An antibody that settles on a mixed surface of helix and loop has to cover nonpolar side chains while finding partners for the charges and backbone groups that it takes out of water. One site on the HTH-type transcriptional regulator XapR, from Companilactobacillus bobalius, posed this problem for an antibody Fv. All structures and binding effects described here were computed, not measured.

Target sequence: MELRVLRYFQAVASELNFSRAAEKLHVSQPTISRQLKDLEDEVGVTLIKRGGRSIELTSEGEYFSNQVNQILALTDKTLDNM

Starting Fv: VH: QVQLQESGPGLVKPSETLSLTCTVSGGFNVFFGQIYGWIRQPPGKGLEWIGSIDTSGITNYNPSLKSRVTISVDTSKNQFSLKMNSMTAADTAVYYCARINILVPGKKSDRRDHYPAYWGQGTLVTVSS VL: QSALTQPPSVSGAPGQRVAISCTGSSANIGAGYAVHWYQQLPRTAPKLLIYGNDERRSGVPDRFSGSQSGTSASLVITGLQPEDEADYFCQSNDFILKAIVFGTGTKVTVL

This is the structural model for those sequences.
């Protein structure tokens, strides 16, 4: 689990759209989609519902998003205080 | 990356207790309770789920085996174990440990699908006199 | 008692299409539990190919596909390759048996 993939998840959780998240992060949509499937496999639970016209988070995905936000905020704060 | 390795004796006498350990390398995920399980396969036959345990120690057993199965976890050693009492020749099989993933459906559902996503290499256990 | 039934064997020539059925019941697939598929090469552990009916695991070629309808599911292999010769198992959850349940297994032979 890399911080880069957590940034991908945070962007998708915010945009609720793979294409917009991919544009924001300057990566391809297939790359971000595959990386997040790999993240779900690593974590061991579904985080993102893809079976429809729009995406949304599972309840586990909502929980994970809150944890990711805290991890990334701590990372950013640490770098800012240096 | 999660890697699993079974260890224990390959030969068990009839009526005795099988004891196997699975060592989980790559660490536990601290965000969610991870689920680990045991699955067996008699030679040339299909797969049978024996039971599962989460990292808090909550177990779920195949009801057909429950009376003689105990699964435990030691998170400090990154290990979980299987004990199966009263072994018979019918219990001869390859025994696998696995990490069980949880699929949450796209619709709002009460169901959680469990599926073994990471498997050990397996260890053959022969029950013979 | 297998809750999920598969044909014992299927075969095809290289390049052909084969399909493996997995027939369940209202207690498992028909209750909305997904089907997962495993490939087992000789003397090796099962390897997850497809989860959640139709999601390919990372690294699985796109010639493998899964689908589900009613109480049944199917694994399709297109462009059959010699290395696809293996045993294949479907897997689901069953609320009556209170268990993870596996299919009976299908041997795929490449002619």
């Amino acid at each position: 689990m890399e911080l880069r993939v957590l940034r991908y998840f945070q962007a998708v959780a915010s945009e609720l759209n793979f294409s917009r998240a991919a544009e924001k992060l300057h990566v391809s949509q297939p790359t971000i989609s595959r990386q997040l499937k790999d993240l779900e496999d690593e974590v061991g639970v579904t985080l993102i519902k893809r079976g429809g016209r729009s995406i949304e988070l599972t309840s586990e995905g909502e929980y994970f998003s809150n944890q990711v936000n805290q991890i990334l905020a701590l990372t950013d704060k640490t770098l800012d205080n240096m | 990356q999660v890697q699993l390795q079974e260890s224990g004796p390959g030969l068990v006498k009839p009526s005795e207790t099988l004891s196997l350990t699975c060592t989980v390398s790559g660490g536990f995920n601290v965000f969610f309770g991870q689920i680990y399980g045991w699955i067996r396969q008699p030679p040339g036959k299909g797969l049978e789920w024996i039971g599962s345990i989460d990292t808090s120690g909550i177990t779920n057993y195949n009801p057909s085996l429950k009376s003689r199965v105990t699964i435990s976890v030691d998170t400090s050693k990154n290990q979980f174990s299987l004990k199966m009492n009263s072994m018979t020749a019918a219990d001869t099989a390859v025994y696998y440990c696995a990490r069980i993933n949880i699929l949450v459906p796209g619709k709002k559902s009460d169901r959680r699908d469990h599926y073994p996503a990471y498997w050990g290499q397996g260890t053959l256990v022969t029950v013979s006199s | 008692q297998s809750a999920l039934t598969q044909p014992p064997s299927v075969s095809g020539a290289p390049g052909q299409r084969v399909a493996i059925s997995c027939t369940g019941s209202s207690a498992n697939i028909g209750a909305g539990y997904a089907v997962h598929w495993y490939q087992q090469l000789p003397r090796t552990a099962p390897k997850l190919l497809i989860y959640g009916n139709d999601e390919r695991r990372s690294g699985v070629p796109d010639r493998f596909s899964g689908s589900q309808s009613g109480t049944s599911a199917s694994l399709v292999i297109t462009g059959l390759q010699p290395e696809d010769e293996a045993d294949y198992f479907c897997q689901s959850n069953d609320f009556i048996l209170k268990a993870i349940v596996f299919g009976t297994g299908t041997k795929v032979t490449v002619l």

Numbering is sequential along each chain. Antibody residues are marked heavy or light, and all others belong to the target.

In the starting model, heavy Phe31 and Phe32 lay on a largely nonpolar patch around the target's Phe64. The heavy CDR3 loop paired with the target backbone from Gly44 to Thr46, and polar groups from both chains surrounded Asp41.

The first mutant, heavy P105F with light E55A, was expected to be a far weaker binder than the start. Heavy Pro105 had only grazed Lys49, whereas light Glu55 had formed a salt bridge with Lys37. The mutant could not be placed reliably on the target, so the lost charge and the loss of proline's rigidity both remained possible causes.

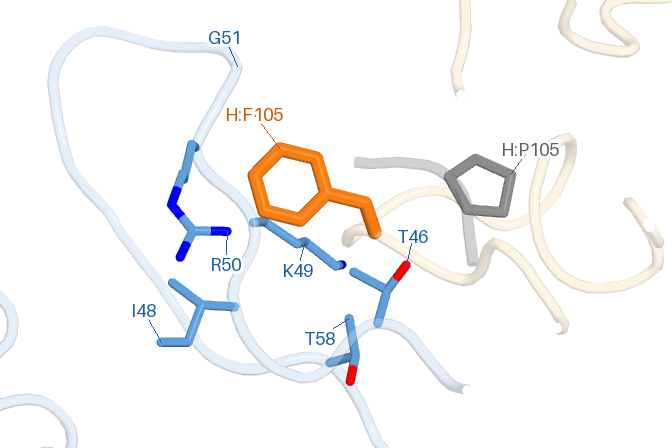
Heavy P105F is overlaid on the earlier pose near Lys49 and Arg50, with the old side chain gray, the new one orange and target residues blue. Each close-up shows one of several predicted models, with close polar atoms joined by dashes; the description keeps to bonds found in a majority of the models.

Light Y51D with light R56Q was expected to hurt severely. Light Tyr51, a framework residue, had brushed Lys37, and light Arg56 had made no lasting contact. No dependable pose emerged, and such slight original contacts did not explain the loss.

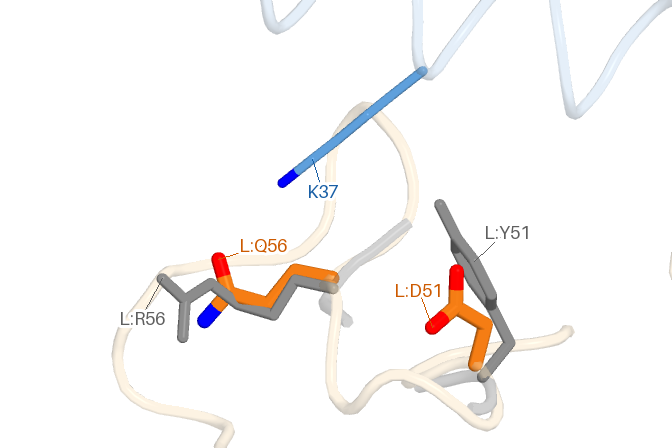
Light Y51D and R56Q are superimposed on the earlier pose, with target Lys37.

Pairing heavy I102L with heavy A117H was expected to give a much weaker binder. Heavy Ile102 had rested on Val45 while its backbone hydrogen-bonded to those of Gly44 and Thr46; heavy Ala117 had scarcely reached Asp41. The new pose was uncertain, and the two effects could not be separated.

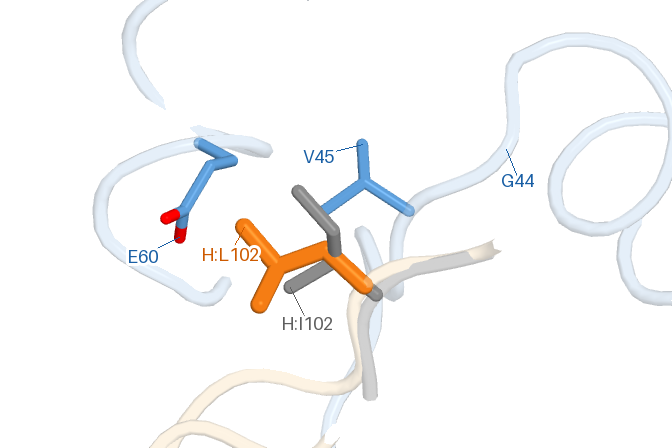
Heavy I102L is laid onto the earlier pose beside Gly44, Val45 and Glu60.

Heavy I102V was expected to make little difference, and the starting design was retained. Valine kept the backbone bonds to Gly44 and Thr46 and the contact with Val45, suggesting that isoleucine's extra carbon contributed little.

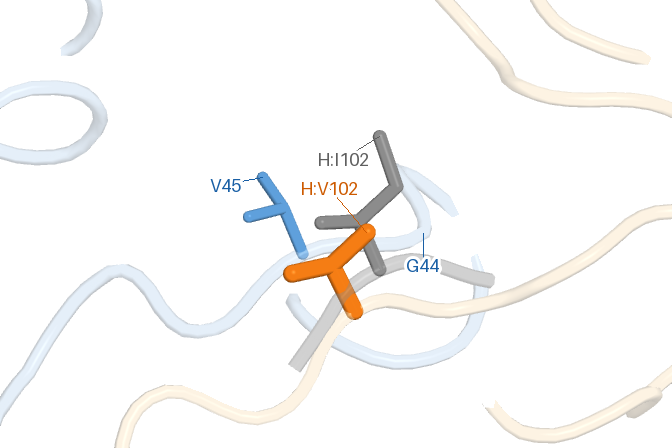
Heavy I102V is shown with Gly44 and Val45.

Heavy V104I with heavy G106S was expected to help, and this mutant became the best design so far. Heavy Val104 had touched Thr58 and bonded through its backbone to Thr46. Isoleucine preserved these interactions and also pressed against Val45 and Thr46. At heavy position 106, a glancing contact moved from Lys49 to Arg50. Fuller packing was a plausible source of the gain, although neither mutation was tested alone.

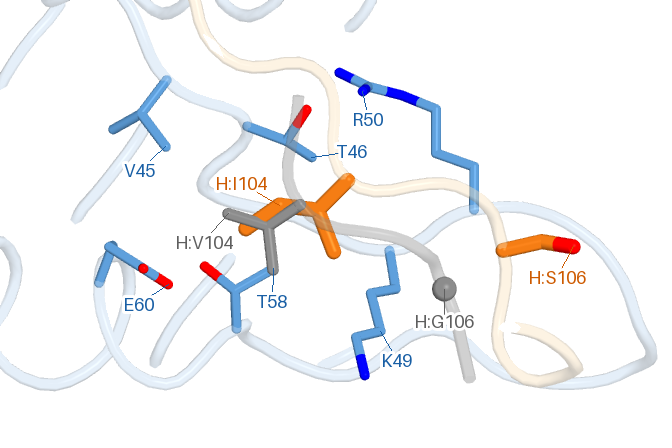
Heavy V104I and G106S appear with target Val45, Thr46, Lys49, Arg50 and Thr58.

On this new background, heavy I102L alone was expected to hurt greatly. Leucine retained the contacts with Gly44, Val45 and Thr46, so these offered no explanation. Isoleucine and valine both branch at the beta carbon, which favors an extended backbone, and leucine may have supported the pairing less well.

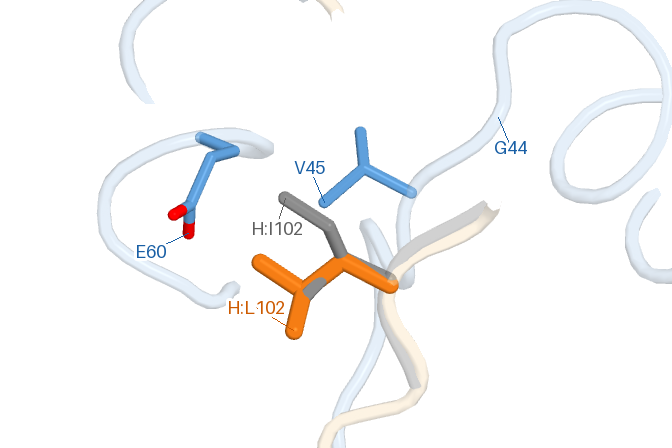
Heavy I102L is shown beside Gly44, Val45 and Glu60.

The heavy I104S mutant was expected to be a far weaker binder. Isoleucine had covered Val45, Thr46 and Thr58, whereas serine yielded no credible pose. A small polar side chain probably could not replace that packing, even though its backbone could in principle still bond to Thr46.

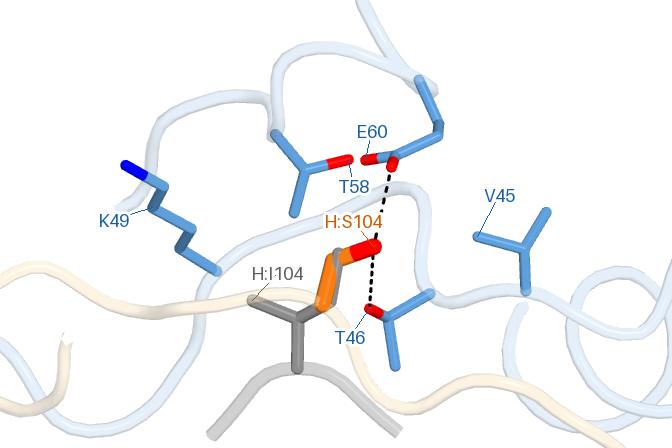
Heavy I104S is drawn with Val45, Thr46 and Thr58.

Together, heavy F32L and heavy K107R were expected to hurt. In the best design so far, heavy Phe32 had contacted Val43, Val45, Tyr63 and Phe64; leucine reached only Tyr63. Heavy Arg107, replacing a lysine with no persistent partner, lay against Lys49 and Glu56 and made a backbone hydrogen bond with Arg50. These additions apparently failed to offset the loss of the broad aromatic ring.

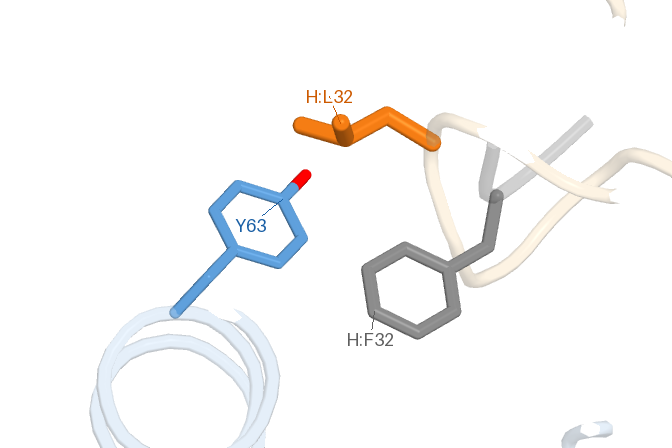
Heavy F32L is shown at Tyr63, with the old binder laid onto the new pose.

With heavy I100P and light R57M, the Fv was expected to be a much weaker binder. Heavy Ile100 had only skimmed Gly44, but light Arg57 had formed a salt bridge with Asp41. The mutant had no well-defined placement. Methionine cannot supply the charge, and proline may have distorted the heavy loop just ahead of its paired stretch.

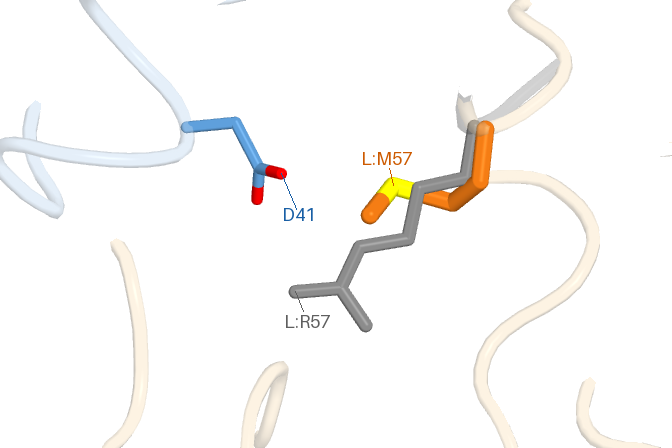
Light R57M is overlaid on the earlier pose next to Asp41.

Heavy R99H combined with heavy P105Y was expected to hurt badly. Heavy Arg99 had hydrogen-bonded to the backbone of Asp41 and Glu42, near a helix end, while heavy Pro105 had lightly touched Lys49. No trustworthy pose was found. Histidine, shorter and mostly neutral, may have served those carbonyl groups poorly, though the proline replacement could also have contributed.

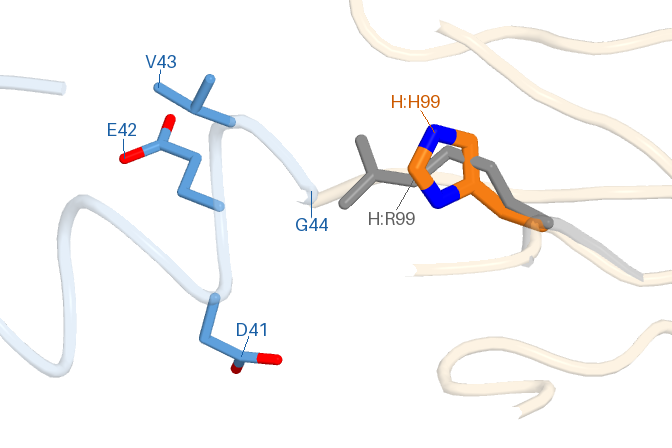
Heavy R99H is superimposed on the earlier pose along Asp41 to Gly44.

The mutant carrying heavy I104V and heavy K107I was expected to be a far weaker binder. Its pose shifted. Heavy Val104 kept its interactions with Thr46 and met Lys49, but lacked isoleucine's contacts with Val45 and Thr58. Heavy position 107, previously unengaged, now lay against Lys49, Ser54 and Glu56. Because valine had reached Thr58 in the starting design, the shift may have owed something to the second mutation.

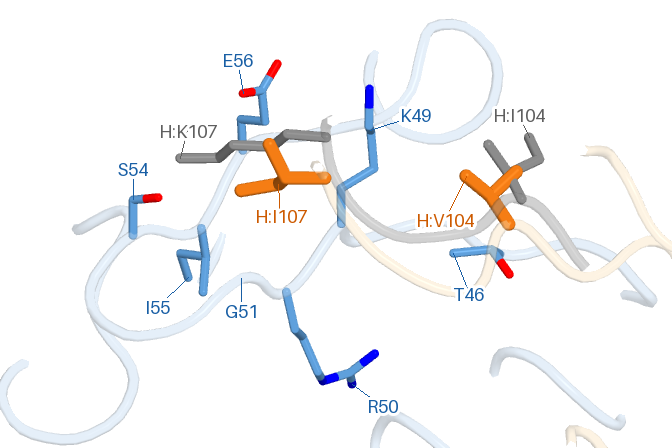
Heavy I104V and K107I appear with target Thr46, Lys49, Ser54 and Glu56.

Heavy L103Y was expected to give a stronger binder and was carried forward into the best design so far. Like leucine, tyrosine made only marginal contact with Thr46. Farther along the loop, however, heavy Ser106 gained a hydrogen bond to the backbone of Gly51. The benefit may therefore have come indirectly, through the shape of the loop.

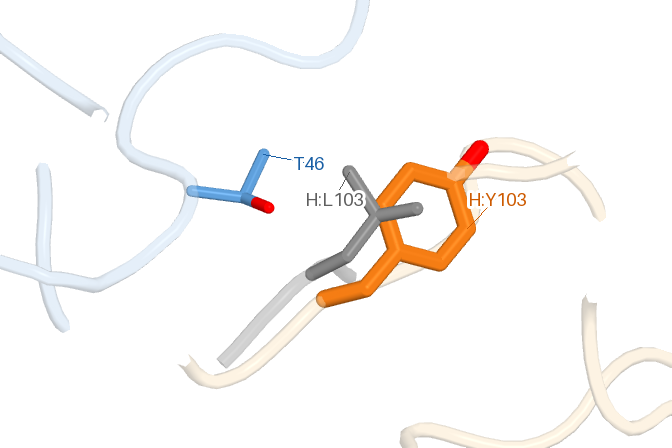
Heavy L103Y is shown next to Thr46.

Heavy I102Y together with heavy Y118N was expected to hurt severely. Heavy Ile102 had sat on Val45 within the paired backbone, and heavy Tyr118 had leaned on Asp41 while hydrogen-bonding to its side chain and backbone. The mutant's placement was unresolved. A ring may have crowded the first position, and asparagine may have been too short for the second.

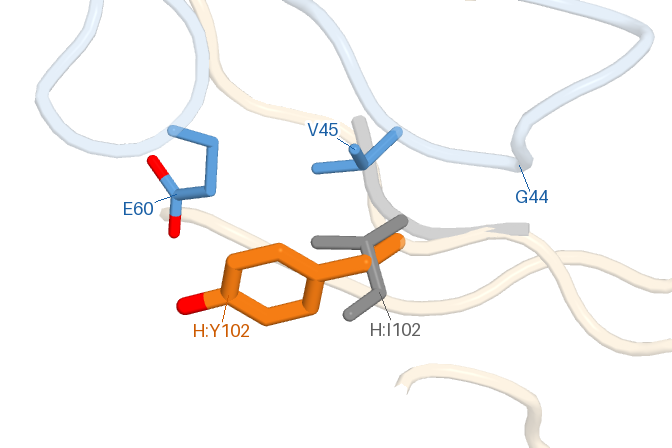
Heavy I102Y is laid onto the earlier pose near Gly44, Val45 and Glu60.

From heavy R99N with light Y51D, a much weaker binder was expected. The arginine had bonded to the backbone of Asp41 and Glu42, and the tyrosine had grazed Lys37; their replacements gave no reliable pose. Asparagine lacks arginine's reach and charge, but light Y51D had already appeared in an unfavorable pair, so either could have been responsible.

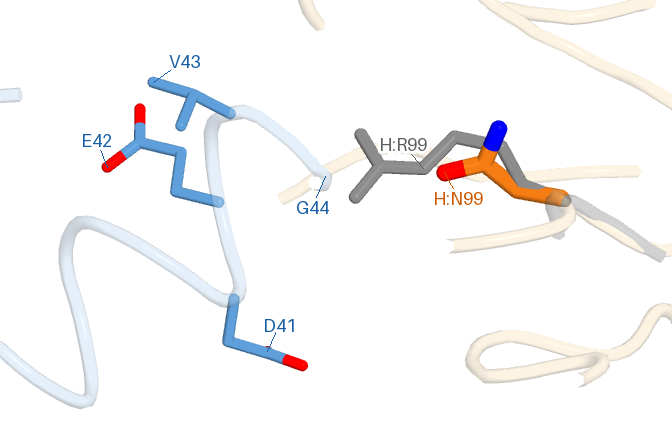
Heavy R99N is overlaid on the earlier pose along Asp41 to Gly44.

Heavy N101G was expected to hurt greatly. Asparagine had hydrogen-bonded to both the side chain and backbone of Asp41 and rested against Gly44. With glycine, the complex could not be modelled with confidence. This single mutation implicated the asparagine directly, probably through its lost bonds and the added flexibility of the loop.

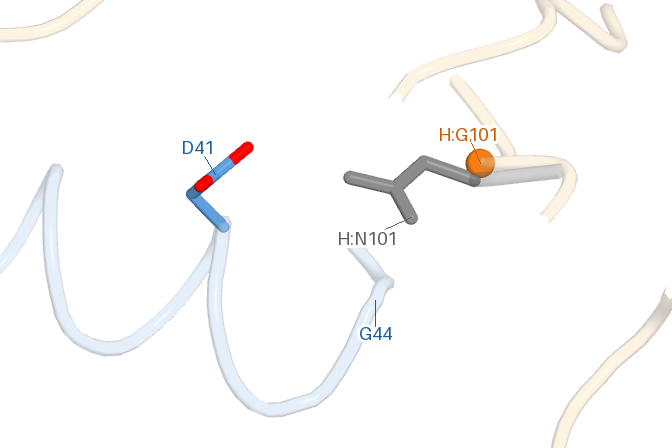
Heavy N101G is superimposed on the earlier pose with Asp41 and Gly44.

The best design overall carried heavy L103Y, V104I and G106S. It was expected to be a far stronger binder than the start, and its interface was predicted with moderate confidence.

Final Fv: VH: QVQLQESGPGLVKPSETLSLTCTVSGGFNVFFGQIYGWIRQPPGKGLEWIGSIDTSGITNYNPSLKSRVTISVDTSKNQFSLKMNSMTAADTAVYYCARINIYIPSKKSDRRDHYPAYWGQGTLVTVSS VL: QSALTQPPSVSGAPGQRVAISCTGSSANIGAGYAVHWYQQLPRTAPKLLIYGNDERRSGVPDRFSGSQSGTSASLVITGLQPEDEADYFCQSNDFILKAIVFGTGTKVTVL

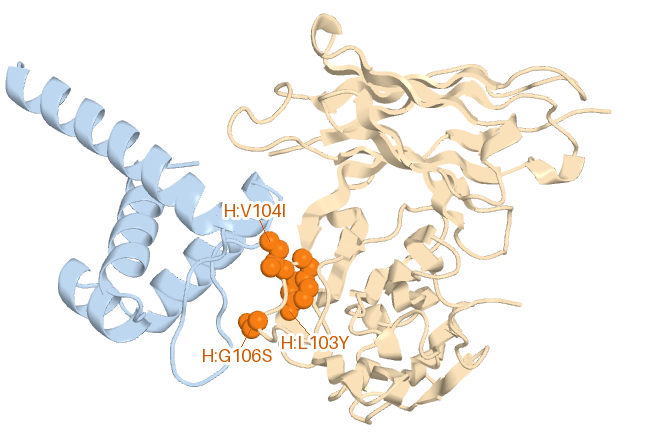
The final complex shows the target in pale blue and the Fv in pale orange, with heavy L103Y, V104I and G106S as orange spheres.

At this site, the predictions favored a heavy CDR3 paired with the target backbone at Gly44 and Thr46. They preferred beta-branched isoleucine or valine at heavy 102, and isoleucine at heavy 104 to cover Val45, Thr46 and Thr58. Tyrosine was favored at heavy 103, alongside a serine at heavy 106 that bonded to the backbone of Arg50 and Gly51. Aromatic rings at heavy 31 and 32 occupied the patch around Phe64, although only the latter was varied.

The favored models also gave Asp41 polar partners: an amide at heavy 101, a phenol at heavy 118, and arginines at heavy 99 and light 57. Salt bridges joined light Glu55 to Lys37 and the untested heavy Arg112 to Glu60. The clearest choices to avoid were leucine at heavy 102, serine at heavy 104 and glycine at heavy 101. Paired mutations argued, less decisively, against removing the ring at heavy 32, replacing heavy Pro105, putting aspartate at light 51, or giving up the partners of Lys37 and Asp41.